The target is a bacterial 4-fold beta flower domain-containing protein.

Target sequence: MTIVHNLFDSSGEWIAFRIGKNIYNSDADWIGWLPWDDNDVVTTDGEYLGTITNENRLYYFSSKPYRGYPGYPGYPGYPGYPGYPGFAGYSPLPFGAEDVILPKPE

Starting nanobody, numbered sequentially along the chain: EVQLVESGGGVVQPGGSLRLSCAASGFTVGSSVQYWYRQAAGIERELIASITPFGKTYYVDSVKGRFTISRDNSENTMYLQMNSLRAEDTGLYYCAASVGQSRAIAVMYWGQGTLVTVSS

Folding the sequences together gives this model.
């Protein structure tokens, strides 16, 4: 029913997870969401945070254009800490990408 | 097949205590995050306590110091000890577990709930 999608940086460290359209850091703080029908993640303020790849990595792509302010979806509630999923292993960064800088949860 | 079955709910006076049990099958309690949620009438289901495989606990502020989550790995069972119960603790209590399917995916499983009524 509820599915947790874990997200990793290039080093393979668990940095975030997704439930539905909402993105949380590894402490289960709400930090962003998917406002469009693609994998681009914005912060709670609507600024581009990163893109979820096919290998469940969350990377910042410097070539992304500004897509307009997508609105504010409202705080979705505390999701519960889902558990450490383990180390995903190293994967080299794609061209034009770098690991995301996660926003502070305040 | 993953199943969680709650028991131990009932009617209790304010200031009283209850111990809820959550018997698990289809996974090992000690290898997953375990949760207790409650749902009062007209309110969305609320996470009130959790415990990790290494024993780290979380409690929502309204239950801190009164409720204790624990588990017994030999019985594959999780517990919620509820002390100093108040009328606002009345509700349907659910156990849940986050069970990993792969590195990238976990699924949340739920019990059917056990009713706790705190009234004089």
């Amino acid at each position: 029913m509820t599915i947790v999608h874990n997200l990793f940086d290039s080093s393979g460290e668990w940095i975030a997870f997704r439930i539905g359209k909402n993105i949380y850091n590894s402490d289960a703080d709400w930090i962003g969401w998917l406002p469009w029908d693609d994998n681009d993640v914005v912060t709670t303020d609507g600024e581009y945070l990163g893109t979820i790849t096919n290998e469940n990595r969350l990377y910042y792509f410097s070539s992304k254009p500004y897509r307009g302010y997508p609105g504010y979806p409202g705080y979705p509630g505390y999701p519960g800490y889902p558990g450490y999923p383990g180390f995903a292993g190293y994967s080299p960064l794609p061209f034009g990408a770098e690991d995301v800088i996660l926003p502070k949860p305040e | 097949e993953v199943q969680l079955v709650e028991s131990g709910g009932g009617v209790v006076q304010p200031g009283g205590s209850l111990r809820l049990s959550c018997a698990a099958s289809g996974f090992t309690v000690g290898s997953s995050v375990q949760y207790w949620y409650r749902q009062a009438a007209g309110i969305e289901r609320e996470l009130i306590a959790s415990i990790t495989p290494f024993g780290k606990t979380y409690y929502v502020d309204s239950v801190k110091g009164r409720f204790t989550i624990s588990r017994d790995n030999s019985e594959n069972t999780m517990y919620l000890q509820m002390n100093s119960l108040r009328a606002e603790d009345t509700g349907l209590y659910y156990c849940a577990a986050s069970v990993g399917q792969s590195r990238a995916i976990a699924v949340m499983y739920w019990g059917q709930g056990t009713l706790v009524t705190v009234s004089s």

Nothing here is measured experimentally; both the structures and the effects on binding are computed predictions.

## Trial 1

With the starting nanobody as the parent, what does p.Arg103Gly in the CDR3 loop do?

Prediction: Predicted binding is reduced, and the parent is kept. Binder Arg103 lies against target Phe8, Gly86, Phe87 and Ala88 and hydrogen-bonds to the backbone of Pro85 and Phe87, while its own backbone bonds to target Asn6. The glycine variant cannot be placed reliably on the target. Removing the side chain probably empties this patch and makes the loop more flexible.

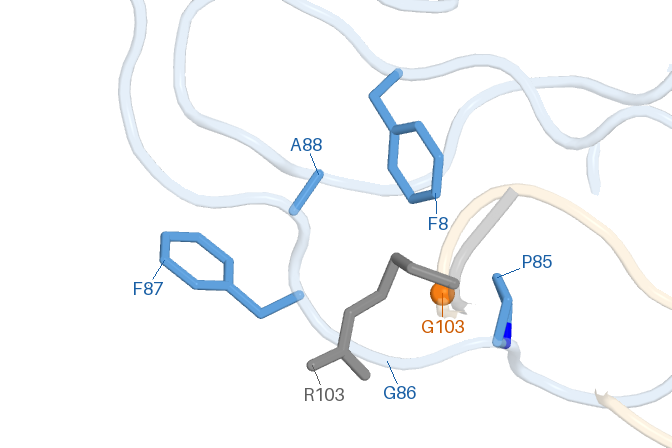
The change p.Arg103Gly, with the old side chain in gray, the new residue in orange and target Phe8, Pro85, Gly86, Phe87 and Ala88 in blue. In every panel, a dashed line is a polar contact in that particular model; a bond that most other predictions lack is treated as absent in the text.

## Trial 2

How does the design respond to p.Gly100Leu, also in CDR3?

Prediction: Predicted affinity rises sharply, and this variant becomes the parent. Gly100 has no consistent contact with the target, whereas Leu100 rests against target Pro85. Leucine suits the nonpolar face of a proline ring, and replacing glycine may also steady the loop. These effects apparently outweigh the loss of packing between binder Tyr35 and target Gly80.

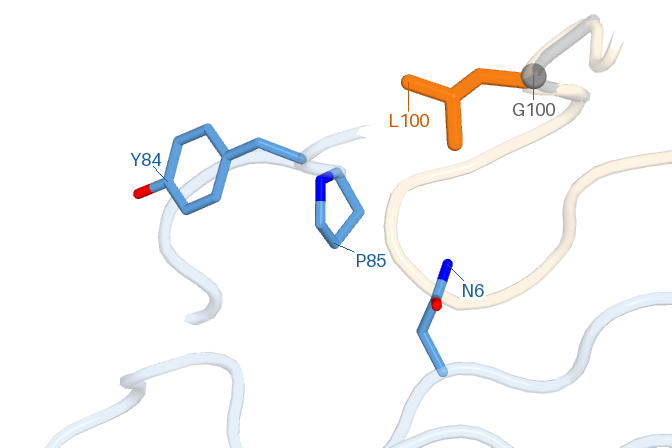
The change p.Gly100Leu beside target Asn6, Tyr84 and Pro85.

## Trial 3

What follows from combining p.Val33Ile in CDR1 with p.Ala104Ile in CDR3?

Prediction: The modelled interface deteriorates severely, and neither change is kept. In the parent, Val33 touches target Tyr81 and Pro82, while Ala104 pairs its backbone with target Asn6 and sits against Asn56. The variant has no dependable bound arrangement. Extra branched bulk could crowd either site, but the two effects cannot be separated.

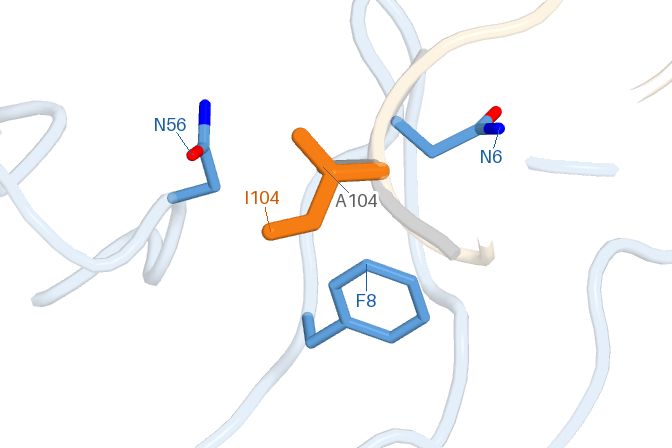
The change p.Ala104Ile among target Asn6, Phe8 and Asn56.

## Trial 4

How does p.Tyr35Trp in CDR1 fare together with p.Ala104Asn in CDR3?

Prediction: Predicted affinity falls steeply, so the parent stands. Tyr35 hydrogen-bonds to the backbone of target Tyr81; Trp35, which has no hydroxyl, only grazes that residue. Asn104 retains alanine's contacts with target Asn6 and Asn56. Elsewhere, binder Ser98 gains packing against target Pro82, and binder Arg103 trades its hydrogen bond to target Pro85 for packing. The missing tyrosine bond is a plausible cause, although either change could be responsible.

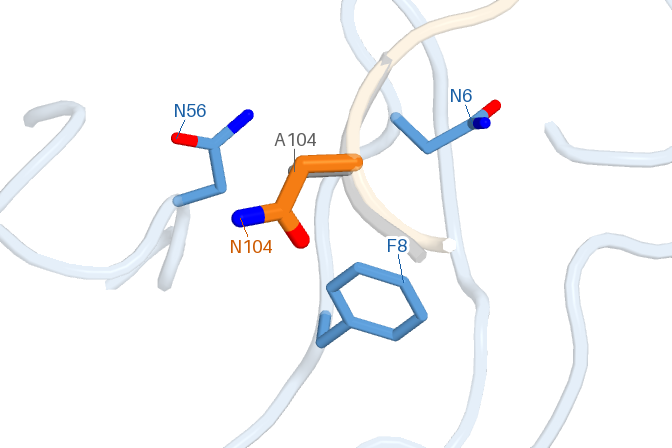
The change p.Ala104Asn with target Asn6, Phe8 and Asn56.

## Trial 5

What happens when p.Val33Tyr puts an aromatic ring into CDR1?

Prediction: Predicted binding is essentially unchanged, and Val33 stays. Where valine touches target Tyr81 and Pro82, tyrosine reaches Gly83 and Tyr84 and hydrogen-bonds to the Tyr84 backbone. Binder Tyr35 gains packing with target Tyr81 and a bond to the Gly83 backbone, and binder Tyr37 meets target Tyr78. However, binder Thr52 and Ile105 lose their respective contacts with target Tyr81 and Ile3. The gains and losses seem to cancel.

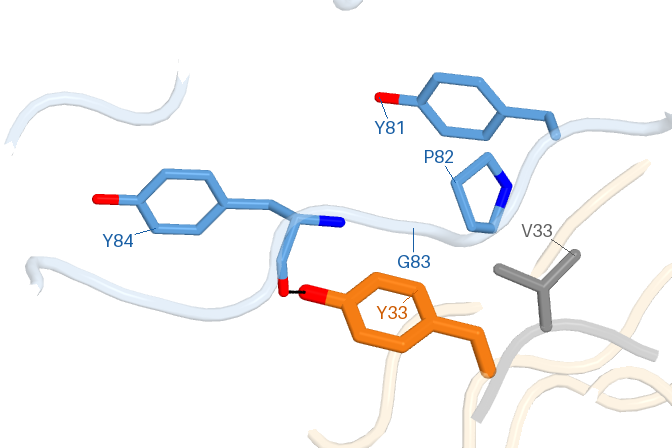
The change p.Val33Tyr alongside target Tyr81, Pro82, Gly83 and Tyr84.

## Trial 6

What does p.Arg103Gly do now that the parent carries Leu100?

Prediction: Predicted binding is greatly reduced, and Arg103 is retained. Glycine has no side chain to replace arginine's packing against target Phe8 and Gly86 to Ala88, or its bonds to that loop's backbone. The variant's position on the target is again uncertain, which suggests that Leu100 cannot compensate for an empty site at 103.

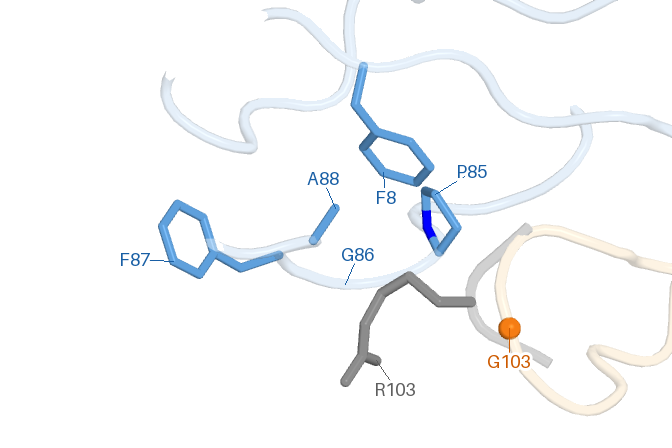
The change p.Arg103Gly facing target Phe8 and Pro85 to Ala88.

## Trial 7

How does p.Val33Met in CDR1 compare with the parent?

Prediction: There is a large fall in predicted affinity, and the change is dropped. Methionine keeps valine's contact with target Tyr81 but touches Gly83 in place of Pro82. Binder Thr52 loses target Tyr81, and binder Ile105 loses target Ile3. The Tyr33 variant shares these losses but forms new hydrogen bonds, so the flexible methionine may disturb the fit without offering similar compensation.

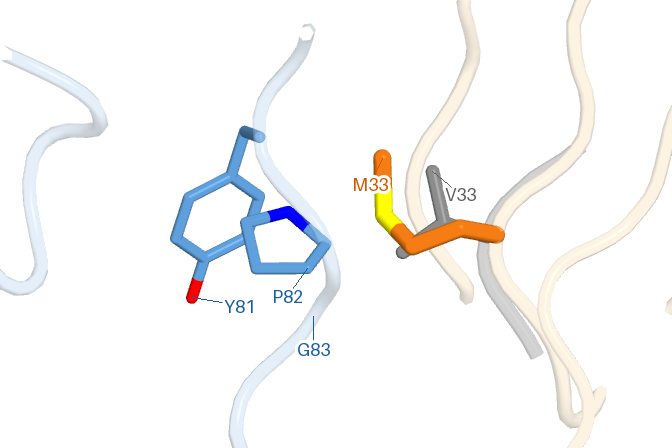
The change p.Val33Met near target Tyr81, Pro82 and Gly83.

## Trial 8

What is the effect of p.Val33Leu in CDR1 plus p.Ile105His in CDR3?

Prediction: The modelled interface deteriorates markedly, leaving the parent in place. Val33 normally meets target Tyr81 and Pro82, and Ile105 lies against Ile3 and His5 on a target strand. No trustworthy complex emerges for the variant. Leucine alters the shape at one site and histidine brings polarity to a partly hydrophobic contact at the other; either or both may matter.

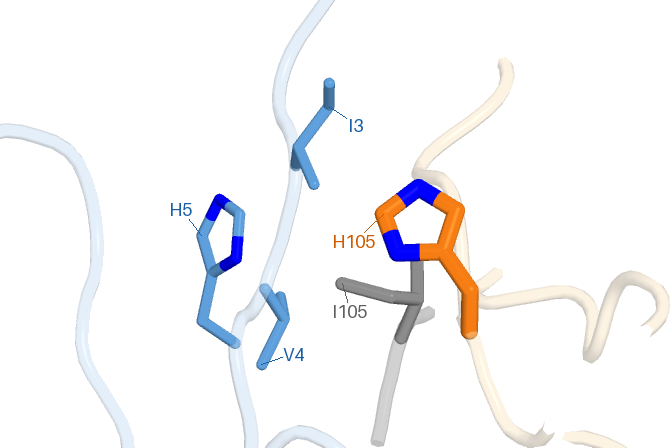
The change p.Ile105His, overlaid on the parent's pose, with target Ile3, Val4 and His5.

## Trial 9

What comes of lengthening a CDR3 side chain with p.Val107Ile?

Prediction: Predicted binding is improved, and Ile107 joins Leu100 in the parent. Both valine and isoleucine contact target Met1, and the extra carbon may cover that nonpolar side chain more fully. The contacts alone do not explain the gain: no new partner appears, and binder Arg103 loses its bond to the backbone of target Pro85.

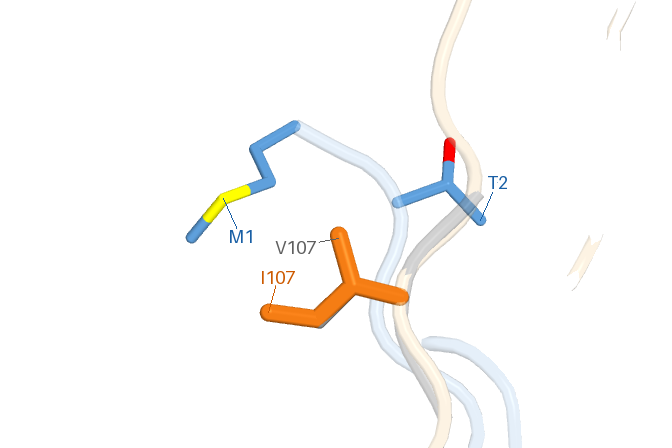
The change p.Val107Ile next to target Met1 and Thr2.

## Trial 10

How do p.Ala104Gly and p.Ala106Gly act together in CDR3?

Prediction: Predicted affinity falls a long way, so both alanines remain. In the parent, Ala104 and Ala106 form backbone-to-backbone hydrogen bonds with target Asn6 and Val4, respectively, as neighbouring strands do in a sheet. The variant has no well-defined placement. Glycine can make such bonds, but its flexibility may raise the cost of holding this segment extended. This trial does not isolate either change.

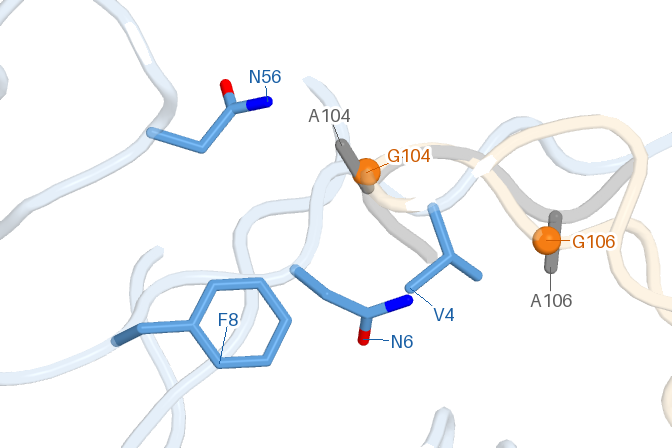
The changes p.Ala104Gly and p.Ala106Gly with target Val4, Asn6, Phe8 and Asn56.

## Trial 11

What does p.Met108Leu do near the end of CDR3?

Prediction: Predicted affinity holds about level, and the parent keeps Met108. Leucine reproduces both methionine's backbone pairing with target Thr2 and its packing against that residue. The hydrogen bond needs no particular side chain, and these similarly sized nonpolar residues appear to serve equally well.

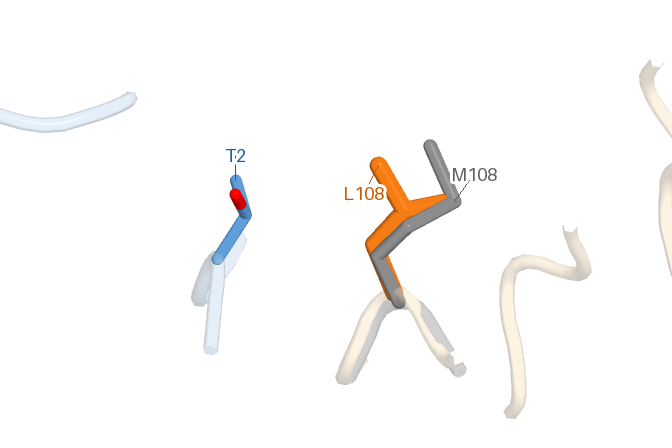
The change p.Met108Leu beside target Thr2.

## Trial 12

How does the CDR3 change p.Ile105Leu, a swap between isomers, turn out?

Prediction: Predicted binding is reduced, and Ile105 stays. Both residues touch target Ile3 and His5, so the contact partners do not account for the difference. Isoleucine branches closer to the backbone and generally favors an extended strand, which may suit this stretch of CDR3 better.

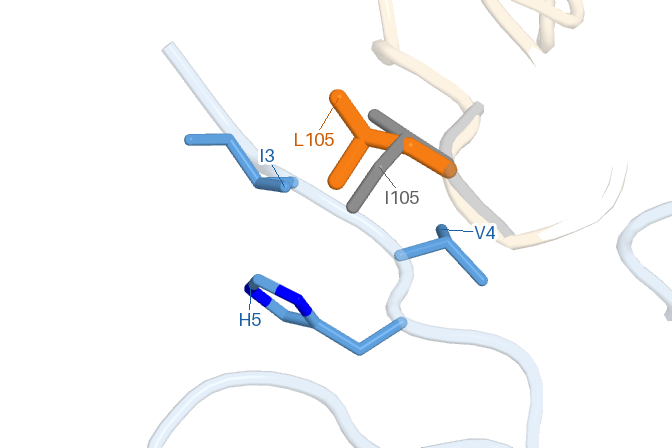
The change p.Ile105Leu against target Ile3, Val4 and His5.

## Trial 13

What results from p.Tyr58Asp in CDR2 with p.Ile105Val in CDR3?

Prediction: The modelled interface deteriorates substantially, and both changes are discarded. The parent's Tyr58 rests on target Tyr78, and its Ile105 on target Ile3 and His5. How the variant would sit is unresolved. Aspartate replaces a broad aromatic surface with a small charged group, and valine shortens a hydrophobic side chain, so packing could suffer at either site.

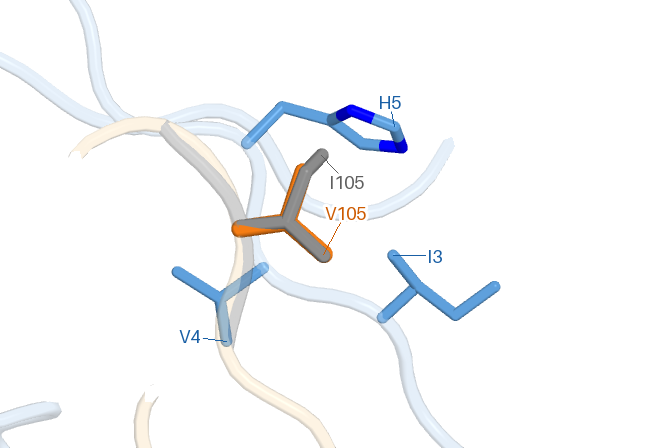
The change p.Ile105Val with target Ile3, Val4 and His5.

## Trial 14

What happens when CDR3 takes both p.Ala106Thr and p.Met108Ile?

Prediction: The modelled interface improves, and both changes pass into the parent. Thr106 keeps alanine's backbone pairing with target Val4, while adding packing against Val4 and a hydrogen bond to target Asn6. Ile108 keeps the backbone bond to target Thr2 but shifts its packing from Thr2 to Val4. Binder Tyr109 and Trp110 now touch target Met1, and binder Arg103 regains its bond to target Pro85. Both new residues are beta-branched and may stabilize the strand pairing, though neither can be credited alone.

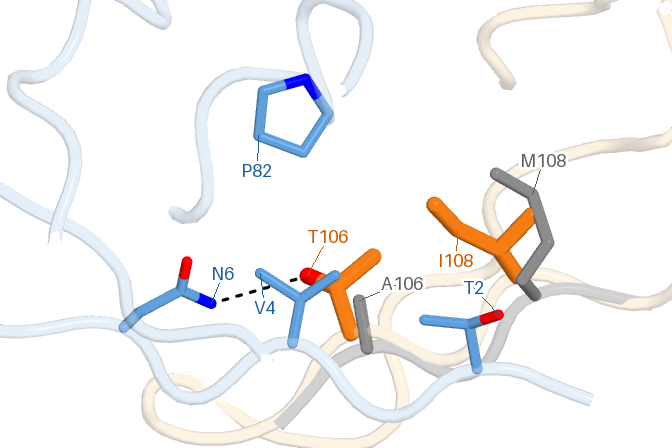
The changes p.Ala106Thr and p.Met108Ile with target Thr2, Val4, Asn6 and Pro82.

## Trial 15

How does this parent respond to p.Arg103Ile and p.Ala104Gly in CDR3?

Prediction: Predicted binding is about the same, and the parent is retained. Ile103 preserves the backbone bond to target Asn6 and packing with Phe8, Gly86 and Ala88, but lacks arginine's packing with Phe87 and its bonds to Pro85 and Phe87. Gly104 still pairs with target Asn6, though it no longer touches Asn56. The remaining backbone bonds and nonpolar packing appear sufficient here.

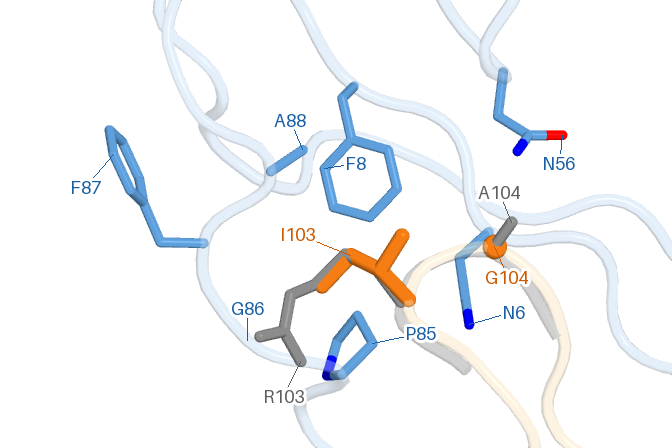
The changes p.Arg103Ile and p.Ala104Gly amid target Asn6, Phe8, Asn56 and Pro85 to Ala88.

## Trial 16

What does p.Arg103Ile do by itself?

Prediction: Predicted affinity hardly moves, so Arg103 stays. Isoleucine covers target Phe8, Gly86, Phe87 and Ala88 and keeps the backbone bond to Asn6, giving up the bonds to the Pro85 and Phe87 backbone. Filling this site seems to matter more than charge. Comparison with trial 15 also suggests that the Ala104 methyl group contributes little in this setting.

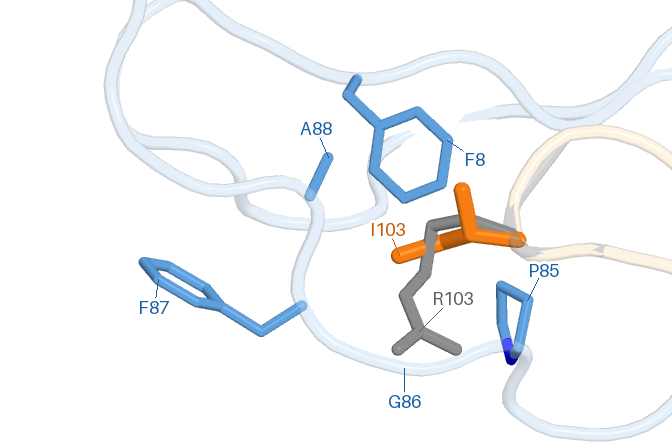
The change p.Arg103Ile near target Phe8 and Pro85 to Ala88.

## Trial 17

How does p.Arg103Met, with its unbranched side chain, fare at the same CDR3 position?

Prediction: Predicted binding is effectively unchanged, and the change is not carried forward. Methionine has the same packing partners as arginine and the same backbone bond to target Asn6, without the bonds to target Pro85 and Phe87. Alongside glycine and isoleucine, it points to a need for a sizeable side chain with nonpolar surface, which arginine supplies through its carbon stem.

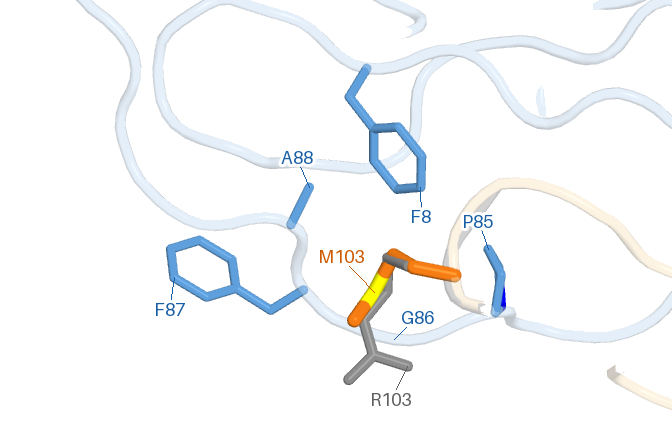
The change p.Arg103Met beside target Phe8 and Pro85 to Ala88.

## The resulting design

The best design overall comes from trial 14 and carries p.Gly100Leu, p.Ala106Thr, p.Val107Ile and p.Met108Ile. Its predicted binding is greatly improved over the start, and its interface is modelled with confidence.

Final sequence: EVQLVESGGGVVQPGGSLRLSCAASGFTVGSSVQYWYRQAAGIERELIASITPFGKTYYVDSVKGRFTISRDNSENTMYLQMNSLRAEDTGLYYCAASVLQSRAITIIYWGQGTLVTVSS

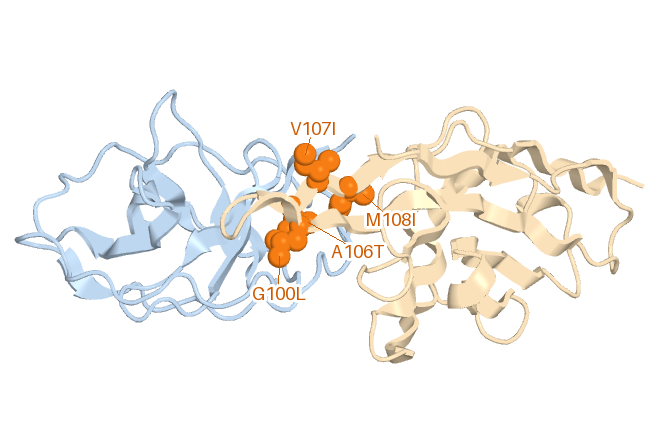
The whole final complex, with the target in pale blue, the binder in pale orange and side chains that differ from the start as orange spheres.

## What this target wants

The predictions favor a CDR3 that runs along the target's N-terminal strand, with the backbones of binder positions 104, 106 and 108 bonded to target Asn6, Val4 and Thr2. Beta-branched side chains suit most of this stretch: Ile105 against target Ile3 and His5, Ile107 against target Met1, and Thr106 with Ile108 around target Val4. A small residue is the safest choice at 104, although larger ones appear only alongside other changes.

Against the target's loop from Tyr78 to Ala88, the models favor leucine at binder position 100 for target Pro85, and arginine, isoleucine or methionine at 103 for the patch around target Phe8 and Phe87. They also retain binder Tyr35 for its bond to the target Tyr81 backbone, Val33 and Thr52 for packing on that residue, and Leu47 and Tyr58 against target Tyr78. Tyrosine is tolerated at binder position 33.

The clearest binder choices to avoid are glycine at 103, methionine at 33 and leucine at 105. With less certainty, because the changes come in pairs, the predictions also disfavor isoleucine or leucine at 33, tryptophan at 35, aspartate at 58, histidine or valine at 105, and glycine at both 104 and 106.